Nanobody variants against a putative quinol monooxygenase from Frankia

A surface that mixes glycine and proline with hydrophobic and long polar side chains poses an awkward problem: a binder has to fit its uneven shape while making up for the water displaced from polar groups. The site considered here, on a putative quinol monooxygenase from an unclassified Frankia, spread such a mixture over helices, strands and a loop. All structures and outcomes were computed, so the rankings reflect predicted interface scores and not measured affinities.

Target sequence: MPPVAVMFTFSVPADKIDDAIGILGEISAAMKAEEPAVLMHVSHQRADKPGSFAFYELYPDETAFKAHGKGPIMKAAGRRLNALMEQPGKGFILSPVTGVGLPTSARP

Starting nanobody (VHH) sequence: EVQLVESGGGLVQPGRSLTLSCAASGFTNPIPQAGWYRQAPGKQRELVAAIILDNPYYADSVKGRFTISRDNAKNSIYLQMNSLRPEDTALYYCAAAAWDDPDVYWGQGTQVTVSS

Folding the sequences together gives this model.
Amino acid sequence: MPPVAVMFTFSVPADKIDDAIGILGEISAAMKAEEPAVLMHVSHQRADKPGSFAFYELYPDETAFKAHGKGPIMKAAGRRLNALMEQPGKGFILSPVTGVGLPTSARP
Amino acid sequence: EVQLVESGGGLVQPGRSLTLSCAASGFTNPIPQAGWYRQAPGKQRELVAAIILDNPYYADSVKGRFTISRDNAKNSIYLQMNSLRPEDTALYYCAAAAWDDPDVYWGQGTQVTVSS
Repeated sequence: MPPVAVMFTFSVPADKIDDAIGILGEISAAMKAEEPAVLMHVSHQRADKPGSFAFYELYPDETAFKAHGKGPIMKAAGRRLNALMEQPGKGFILSPVTGVGLPTSARP
Repeated sequence: EVQLVESGGGLVQPGRSLTLSCAASGFTNPIPQAGWYRQAPGKQRELVAAIILDNPYYADSVKGRFTISRDNAKNSIYLQMNSLRPEDTALYYCAAAAWDDPDVYWGQGTQVTVSS
């Protein structure tokens, strides 16, 4: 089954930036503990526009991608994060082609 | 040209139900990300519900009462609103984002009024 990558961008109002960063930290901590199948789930803040954020996500296959999206972490923390957005975020589902440092599903 | 048209609003009594519809045209199939937002007089616009990468998200104030859904064949997004309360009174907007379009598109809104 082919790997799945996602790029997702969103924005929050200036007075919600610290809340968004806190929620993103909660997501990362929970995923580290509870979703070991996920290869990458990295949150970024734009350096030139602090209210704007991006995820890069990498899953070993579609099953892992769907399990994350429907799992308890995103049902709870994703709800809180989406409530801070003034408009829908924009996401792209991608097929990895090549790269340097691309993680595999085999962790020691 | 992308257009979003909301319908289904109206005046209802507390405890009743309404279904809002958002008909989208000019998008490629499927509709990638969409949501319902509402604005009451004198208040900021707030998220009600969104579908992001096929997953629903709800504001705390409506969780368990409202359900967002999508019909890709009809290019439509729905909001089922159950157990309506006076605080749900607002102008309800549909919003959607396309894959490779830089814009987020909005409808003109449909009024929901919950009153005895």

Numbering runs sequentially along each chain and follows no antibody scheme. Every replacement was made in the binder, and each design was built on and compared with the template, meaning the best design up to that point.

The first design carried G35L in CDR1, where Gly35 only grazed the target's Pro88. Computed binding went down, and the starting sequence remained the template. The variant could not be placed reliably on the target, possibly because there was too little room for leucine beside the proline ring.

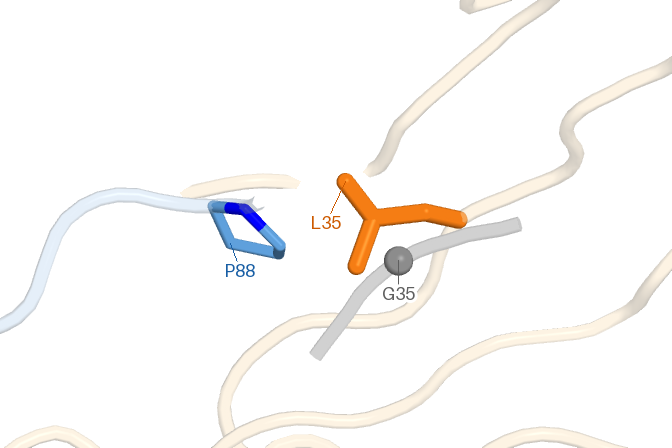
G35L is shown beside target Pro88, with the old side chain in gray, the new one in orange and the target in blue. Throughout, dashed lines are the polar contacts of just the one model drawn; some don't hold up in repeat predictions, and the text doesn't count them.

D100N changed a CDR3 aspartate that had no consistent contact with the target. Predicted affinity increased greatly, and this design became the template. Asn100 formed a backbone-to-backbone hydrogen bond with target Gly91, lay against Phe92 and hydrogen-bonded to the backbone of Ile93. Contacts also shifted elsewhere, with binder Gln33 moving its hydrogen bond from the target's Gly91 backbone to that of Gly89. A neutral amide probably suited this strand because it can donate a hydrogen bond and costs less to bury than a carboxylate.

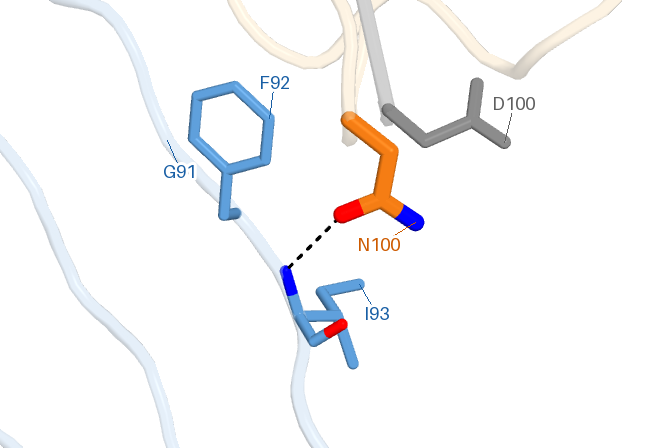
D100N is shown with target Gly91, Phe92 and Ile93, the old binder laid onto the new pose.

In CDR2, L53G removed a side chain that rested on target Gly69. The score was essentially unchanged, and the template kept leucine. Gly53 made no lasting contact, and binder Gln33 stopped packing against target Phe8 and Gly89, which suggested that these contacts contributed little.

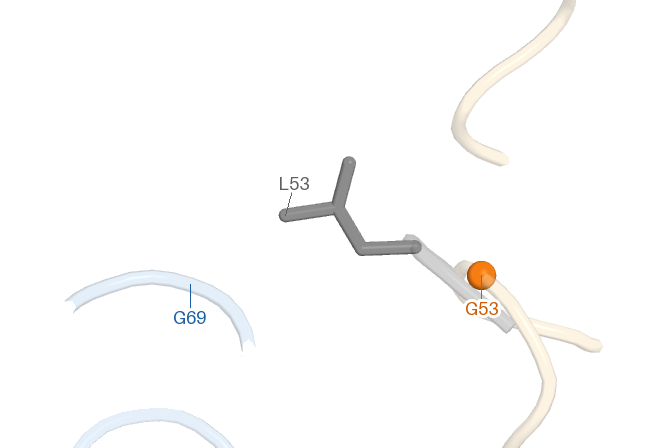
L53G is shown near target Gly69.

P32I replaced a CDR1 proline that had no regular partner on the target. The design was superior by the score, and Ile32 was carried forward. It packed against target Gly91, while the neighboring Gln33 gave up target Phe8 and Gly89 for Pro88. An aliphatic side chain may have covered the flat glycine surface better, or losing the proline may have let the loop adjust.

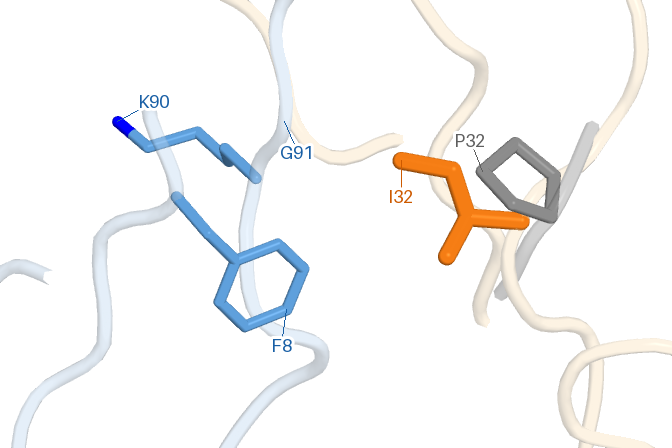
P32I is shown with target Phe8, Lys90 and Gly91.

Val104 in CDR3, which sat against target Pro88 and Lys90, was the site of V104R. Computed binding went down sharply, and valine stayed. No dependable pose emerged. Arginine was probably too long for this spot, and its positive charge near the target's lysine may have added to the cost.

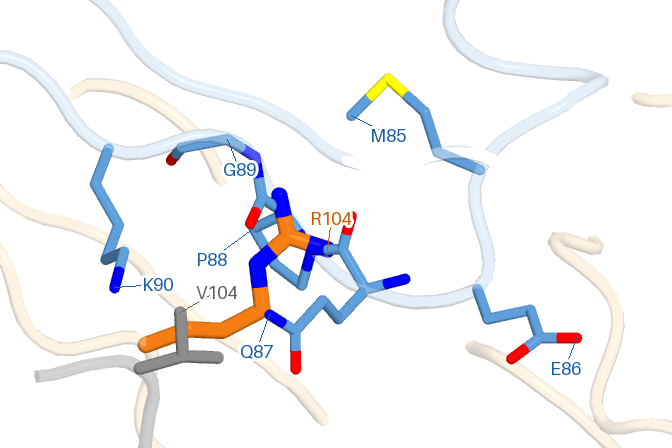
V104R is shown along target Met85 to Lys90, the variant laid onto the earlier design's pose.

The next design combined I32L in CDR1 with I52Y in CDR2, at residues that touched target Gly91 and Asn82, respectively. Predicted affinity held about level, and neither replacement was kept. Leu32 contacted target Phe8 and Lys90, and Tyr52 reached Phe8 as well as Asn82. Binder Gln33 regained its hydrogen bond to the target's Gly89 backbone, but framework Tyr37 and Arg45 lost their contacts with target Glu86. The gains and losses may have offset each other.

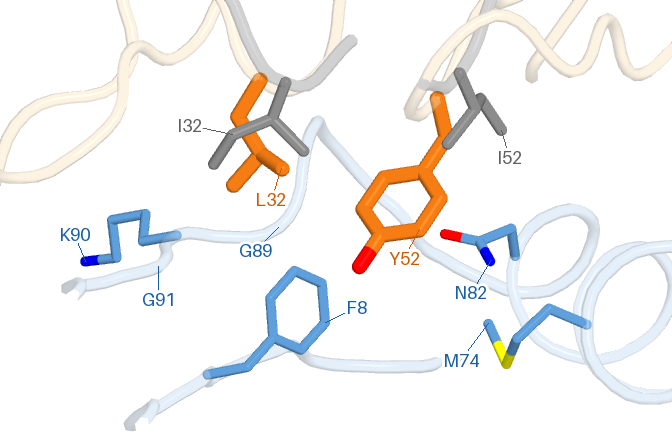
I32L and I52Y are shown with target residues including Phe8, Asn82, Lys90 and Gly91.

I52Y was also made alone, again replacing the isoleucine next to target Asn82. Computed binding hardly moved, and the template was unchanged. Tyrosine once more spanned target Phe8 and Asn82, while binder Arg45 lost its hydrogen bond to the target's Glu86 backbone. The position evidently had room for a ring without benefiting from it. Comparison with the paired design also suggested that leucine and isoleucine served about equally at position 32.

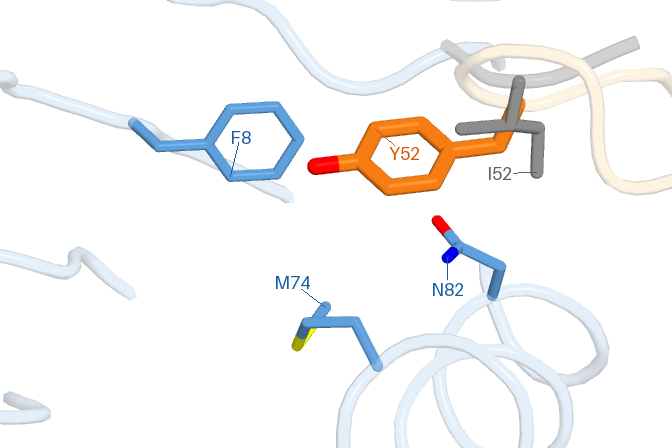
I52Y is shown with target Phe8, Met74 and Asn82.

N100P put proline in place of the CDR3 asparagine that engaged the target strand from Gly91 to Ile93. Predicted affinity decreased steeply, and the design was set aside. There was no trustworthy pose to inspect, but proline lacks both a backbone NH and a side-chain amide, so it probably could not reproduce the hydrogen bonding.

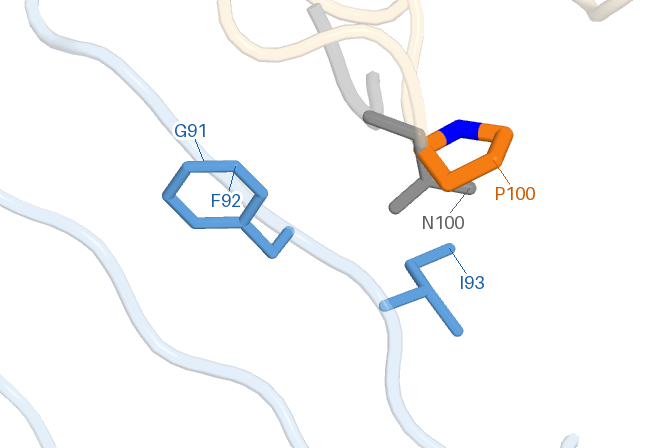
N100P is shown with target Gly91, Phe92 and Ile93.

At the same position, N100G removed the side chain that lay on target Phe92 and bonded to the Ile93 backbone. This design was far inferior by the score, so Asn100 remained. Its placement on the target was also uncertain. Since glycine retains a backbone NH, the result pointed to a need for the side chain itself, although added loop flexibility could have contributed.

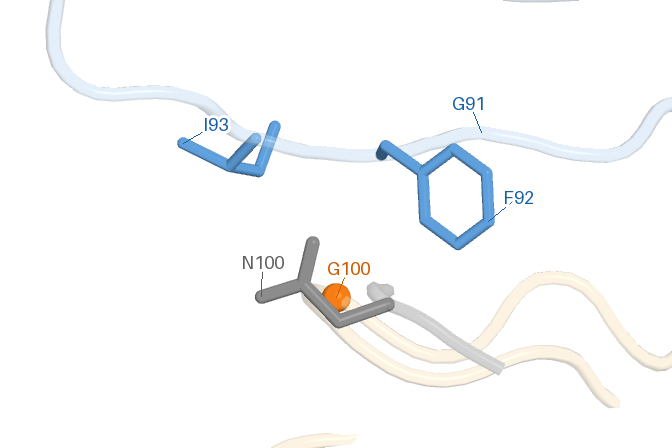
N100G is shown with target Gly91, Phe92 and Ile93.

Y57W enlarged a CDR2 aromatic residue that leaned on Lys75 and Arg79 in a target helix. Predicted affinity stayed about the same, and tryptophan was not adopted. Trp57 contacted target Arg79 and Ala83, and binder Tyr37 parted from target Glu86. The larger ring seemed merely to trade one patch of helix for another.

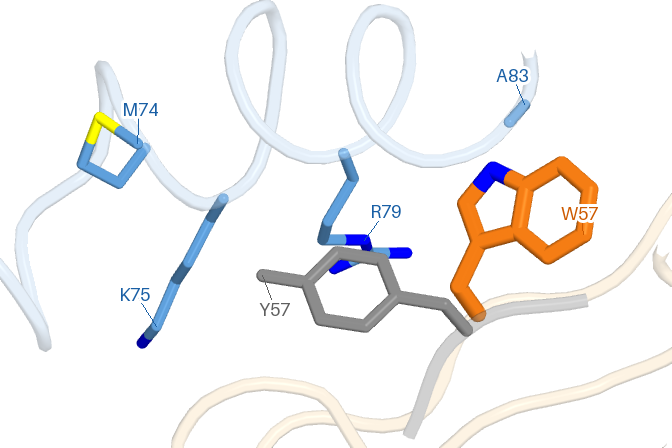
Y57W is shown with target Met74, Lys75, Arg79 and Ala83.

P102D altered a CDR3 proline that touched target Phe92 and hydrogen-bonded through its own backbone to target Lys90. The two designs scored much alike, and the template kept proline. Asp102 preserved both interactions, as might be expected where the polar contact came from the main chain. Its negative charge brought no evident advantage, despite the nearby lysine.

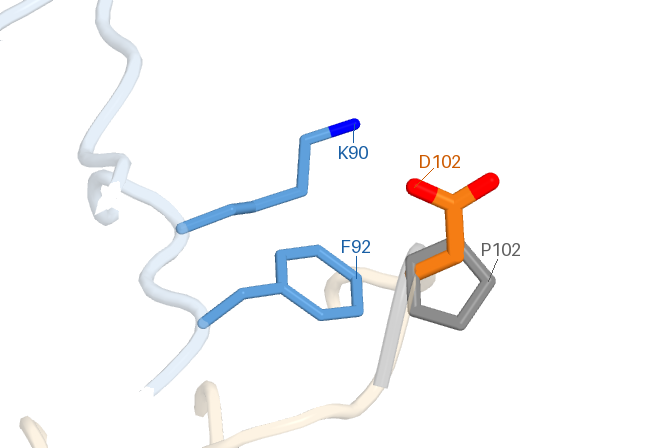
P102D is shown with target Lys90 and Phe92.

V104Y returned to the CDR3 valine beside target Pro88 and Lys90. A large decrease in predicted affinity followed, and the replacement was dropped. As with arginine, no reliable pose was found. Tyrosine is uncharged, so excess size was the simplest explanation covering both variants.

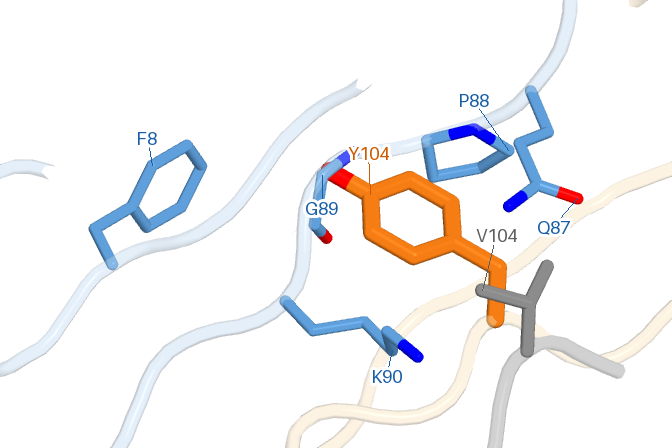
V104Y is shown with target Phe8 and Gln87 to Lys90, the variant laid onto the earlier design's pose.

Y57G and A97T were made together. Tyr57 in CDR2 had rested on target Lys75 and Arg79, whereas Ala97 in CDR3 only brushed target Pro88 and Gly89. Computed binding went up, and both replacements entered the template. Thr97 packed against those loop residues and hydrogen-bonded to the Gly89 backbone, while Gly57 made only faint contact with target Arg79 and Asn82. Binder Gln33 gained hydrogen bonds to target Asn82 and the Gly89 backbone, and binder Lys63 no longer sat near the like charge of target Arg79, although binder Arg45 lost its bond to target Glu86. Threonine may have improved the fit to the loop, and removing the ring may have let the binder settle differently. Neither replacement was tested alone, so the credit could not be divided.

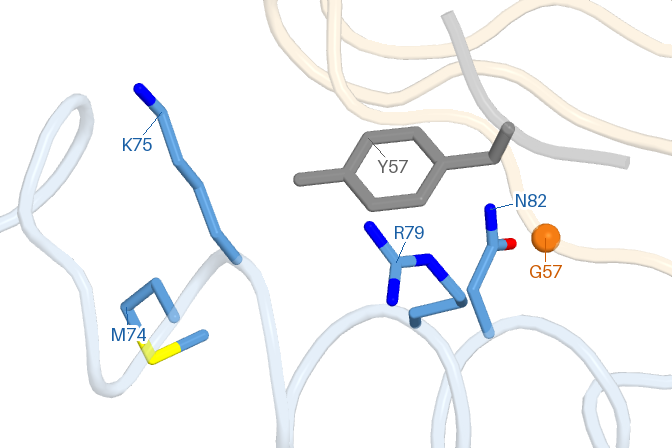
Y57G is shown with target Met74, Lys75, Arg79 and Asn82.

T97F then replaced that threonine, with its packing on target Pro88 and Gly89 and its hydrogen bond to the latter. The variant was much inferior by the score, and Thr97 was retained. No convincing complex was predicted. Phenylalanine has no hydroxyl to offer the backbone and was probably too bulky for a space that had accepted alanine and threonine.

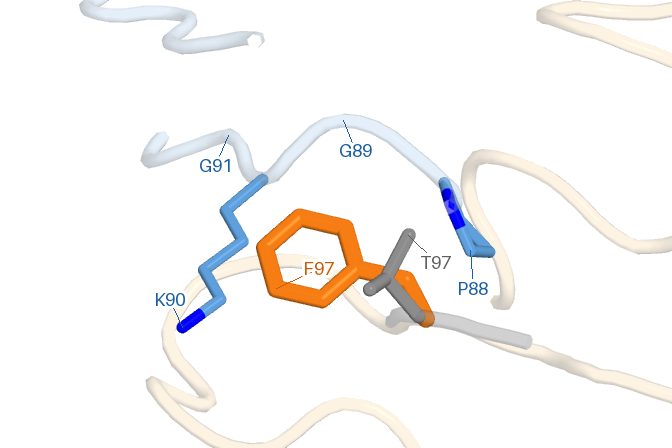
T97F is shown with target Pro88, Gly89, Lys90 and Gly91.

Another design paired A95V with D101F, both in CDR3. Ala95 sat on target Pro88, and Asp101 lay at the edge of contact with target Gly91 and Phe92. Computed binding went far down, and neither was carried forward. Val95 still met Pro88 and Phe101 scarcely reached Phe92, while binder Gln33 lost its hydrogen bonds to target Asn82 and Gly89. Crowding at the proline or an exposed hydrophobic ring could have been responsible, but the pairing left the cause unresolved.

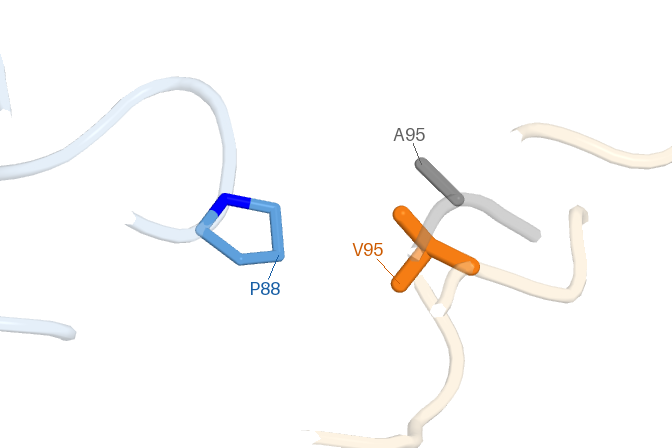
A95V is shown beside target Pro88.

W99S exchanged the CDR3 tryptophan that contacted target Val6, Phe65, Gly91, Phe92 and Ile93. Predicted affinity decreased by a wide margin, and the template kept Trp99. Serine only skimmed Gly91 and Ile93. Its small polar side chain presumably left uncovered the hydrophobic patch that the indole had buried.

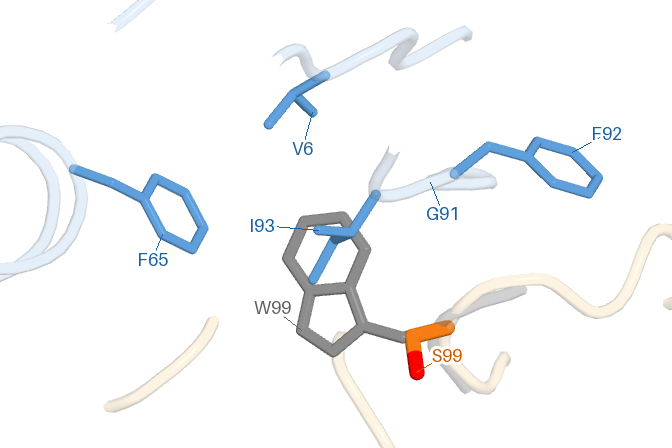
W99S is shown with target Val6, Phe65 and Gly91 to Ile93.

N100T substituted threonine for the asparagine that bonded to the backbones of target Gly91 and Ile93 and touched Phe92. Computed binding went down heavily, and asparagine stayed. Thr100 kept the main-chain bond to Gly91 and the contact with Phe92, but lacked the bond to Ile93. Together with the results for aspartate, proline and glycine, this suggested that the reach and hydrogen-bonding pattern of the asparagine amide were what mattered.

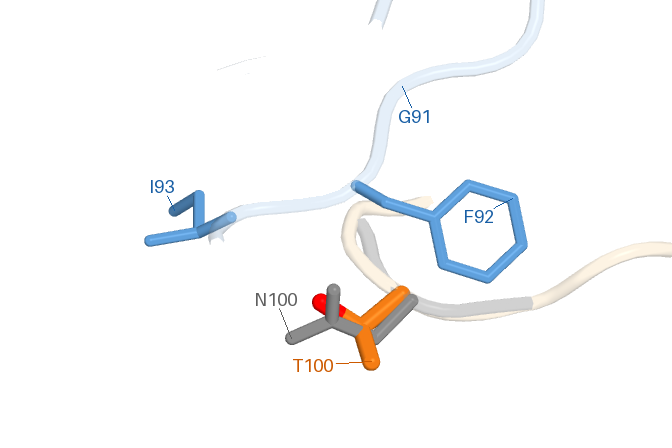
N100T is shown with target Gly91, Phe92 and Ile93.

The best design overall carried P32I, Y57G, A97T and D100N. It was far superior to the start by the score, and its interface was predicted with confidence.

Final sequence: EVQLVESGGGLVQPGRSLTLSCAASGFTNPIIQAGWYRQAPGKQRELVAAIILDNPGYADSVKGRFTISRDNAKNSIYLQMNSLRPEDTALYYCAATAWNDPDVYWGQGTQVTVSS

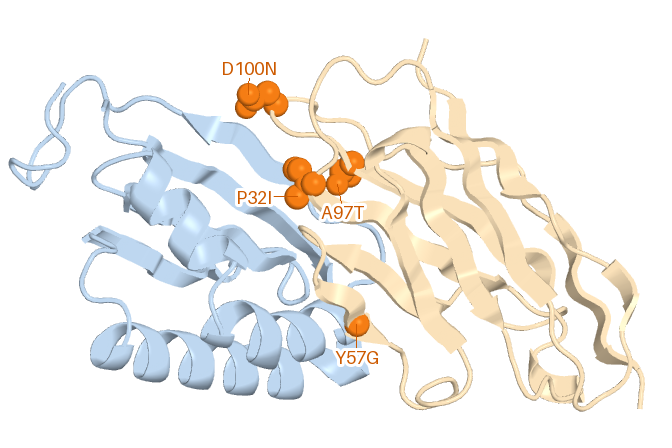
The whole final complex is shown with the target in pale blue, the binder in pale orange and the side chains that differ from the start as orange spheres.

The predictions favored a binder whose CDR3 followed the target closely from Pro88 to Ile93 and hydrogen-bonded to its backbone. On the binder, this meant asparagine at position 100, a large aromatic residue such as tryptophan at 99 to cover the hydrophobic patch, and compact side chains around the target's proline, as in Gly35, Ala95, Thr97 and Val104. An aliphatic residue at 32 was preferred to proline, and Thr97 was favored in combination with Gly57. In the final model, binder Gln33 added hydrogen bonds, and framework Tyr37 and Trp106 lay against the target loop around Gln87.

Binder positions 52, 53, 57 and 102 tolerated the alternatives tried, and larger rings at 52 or 57 brought no predicted gain. The changes to avoid, by these predictions, were bulky residues at 35, 97 or 104, a small polar residue at 99, the combination of A95V and D101F, and aspartate, proline, glycine or threonine in place of Asn100.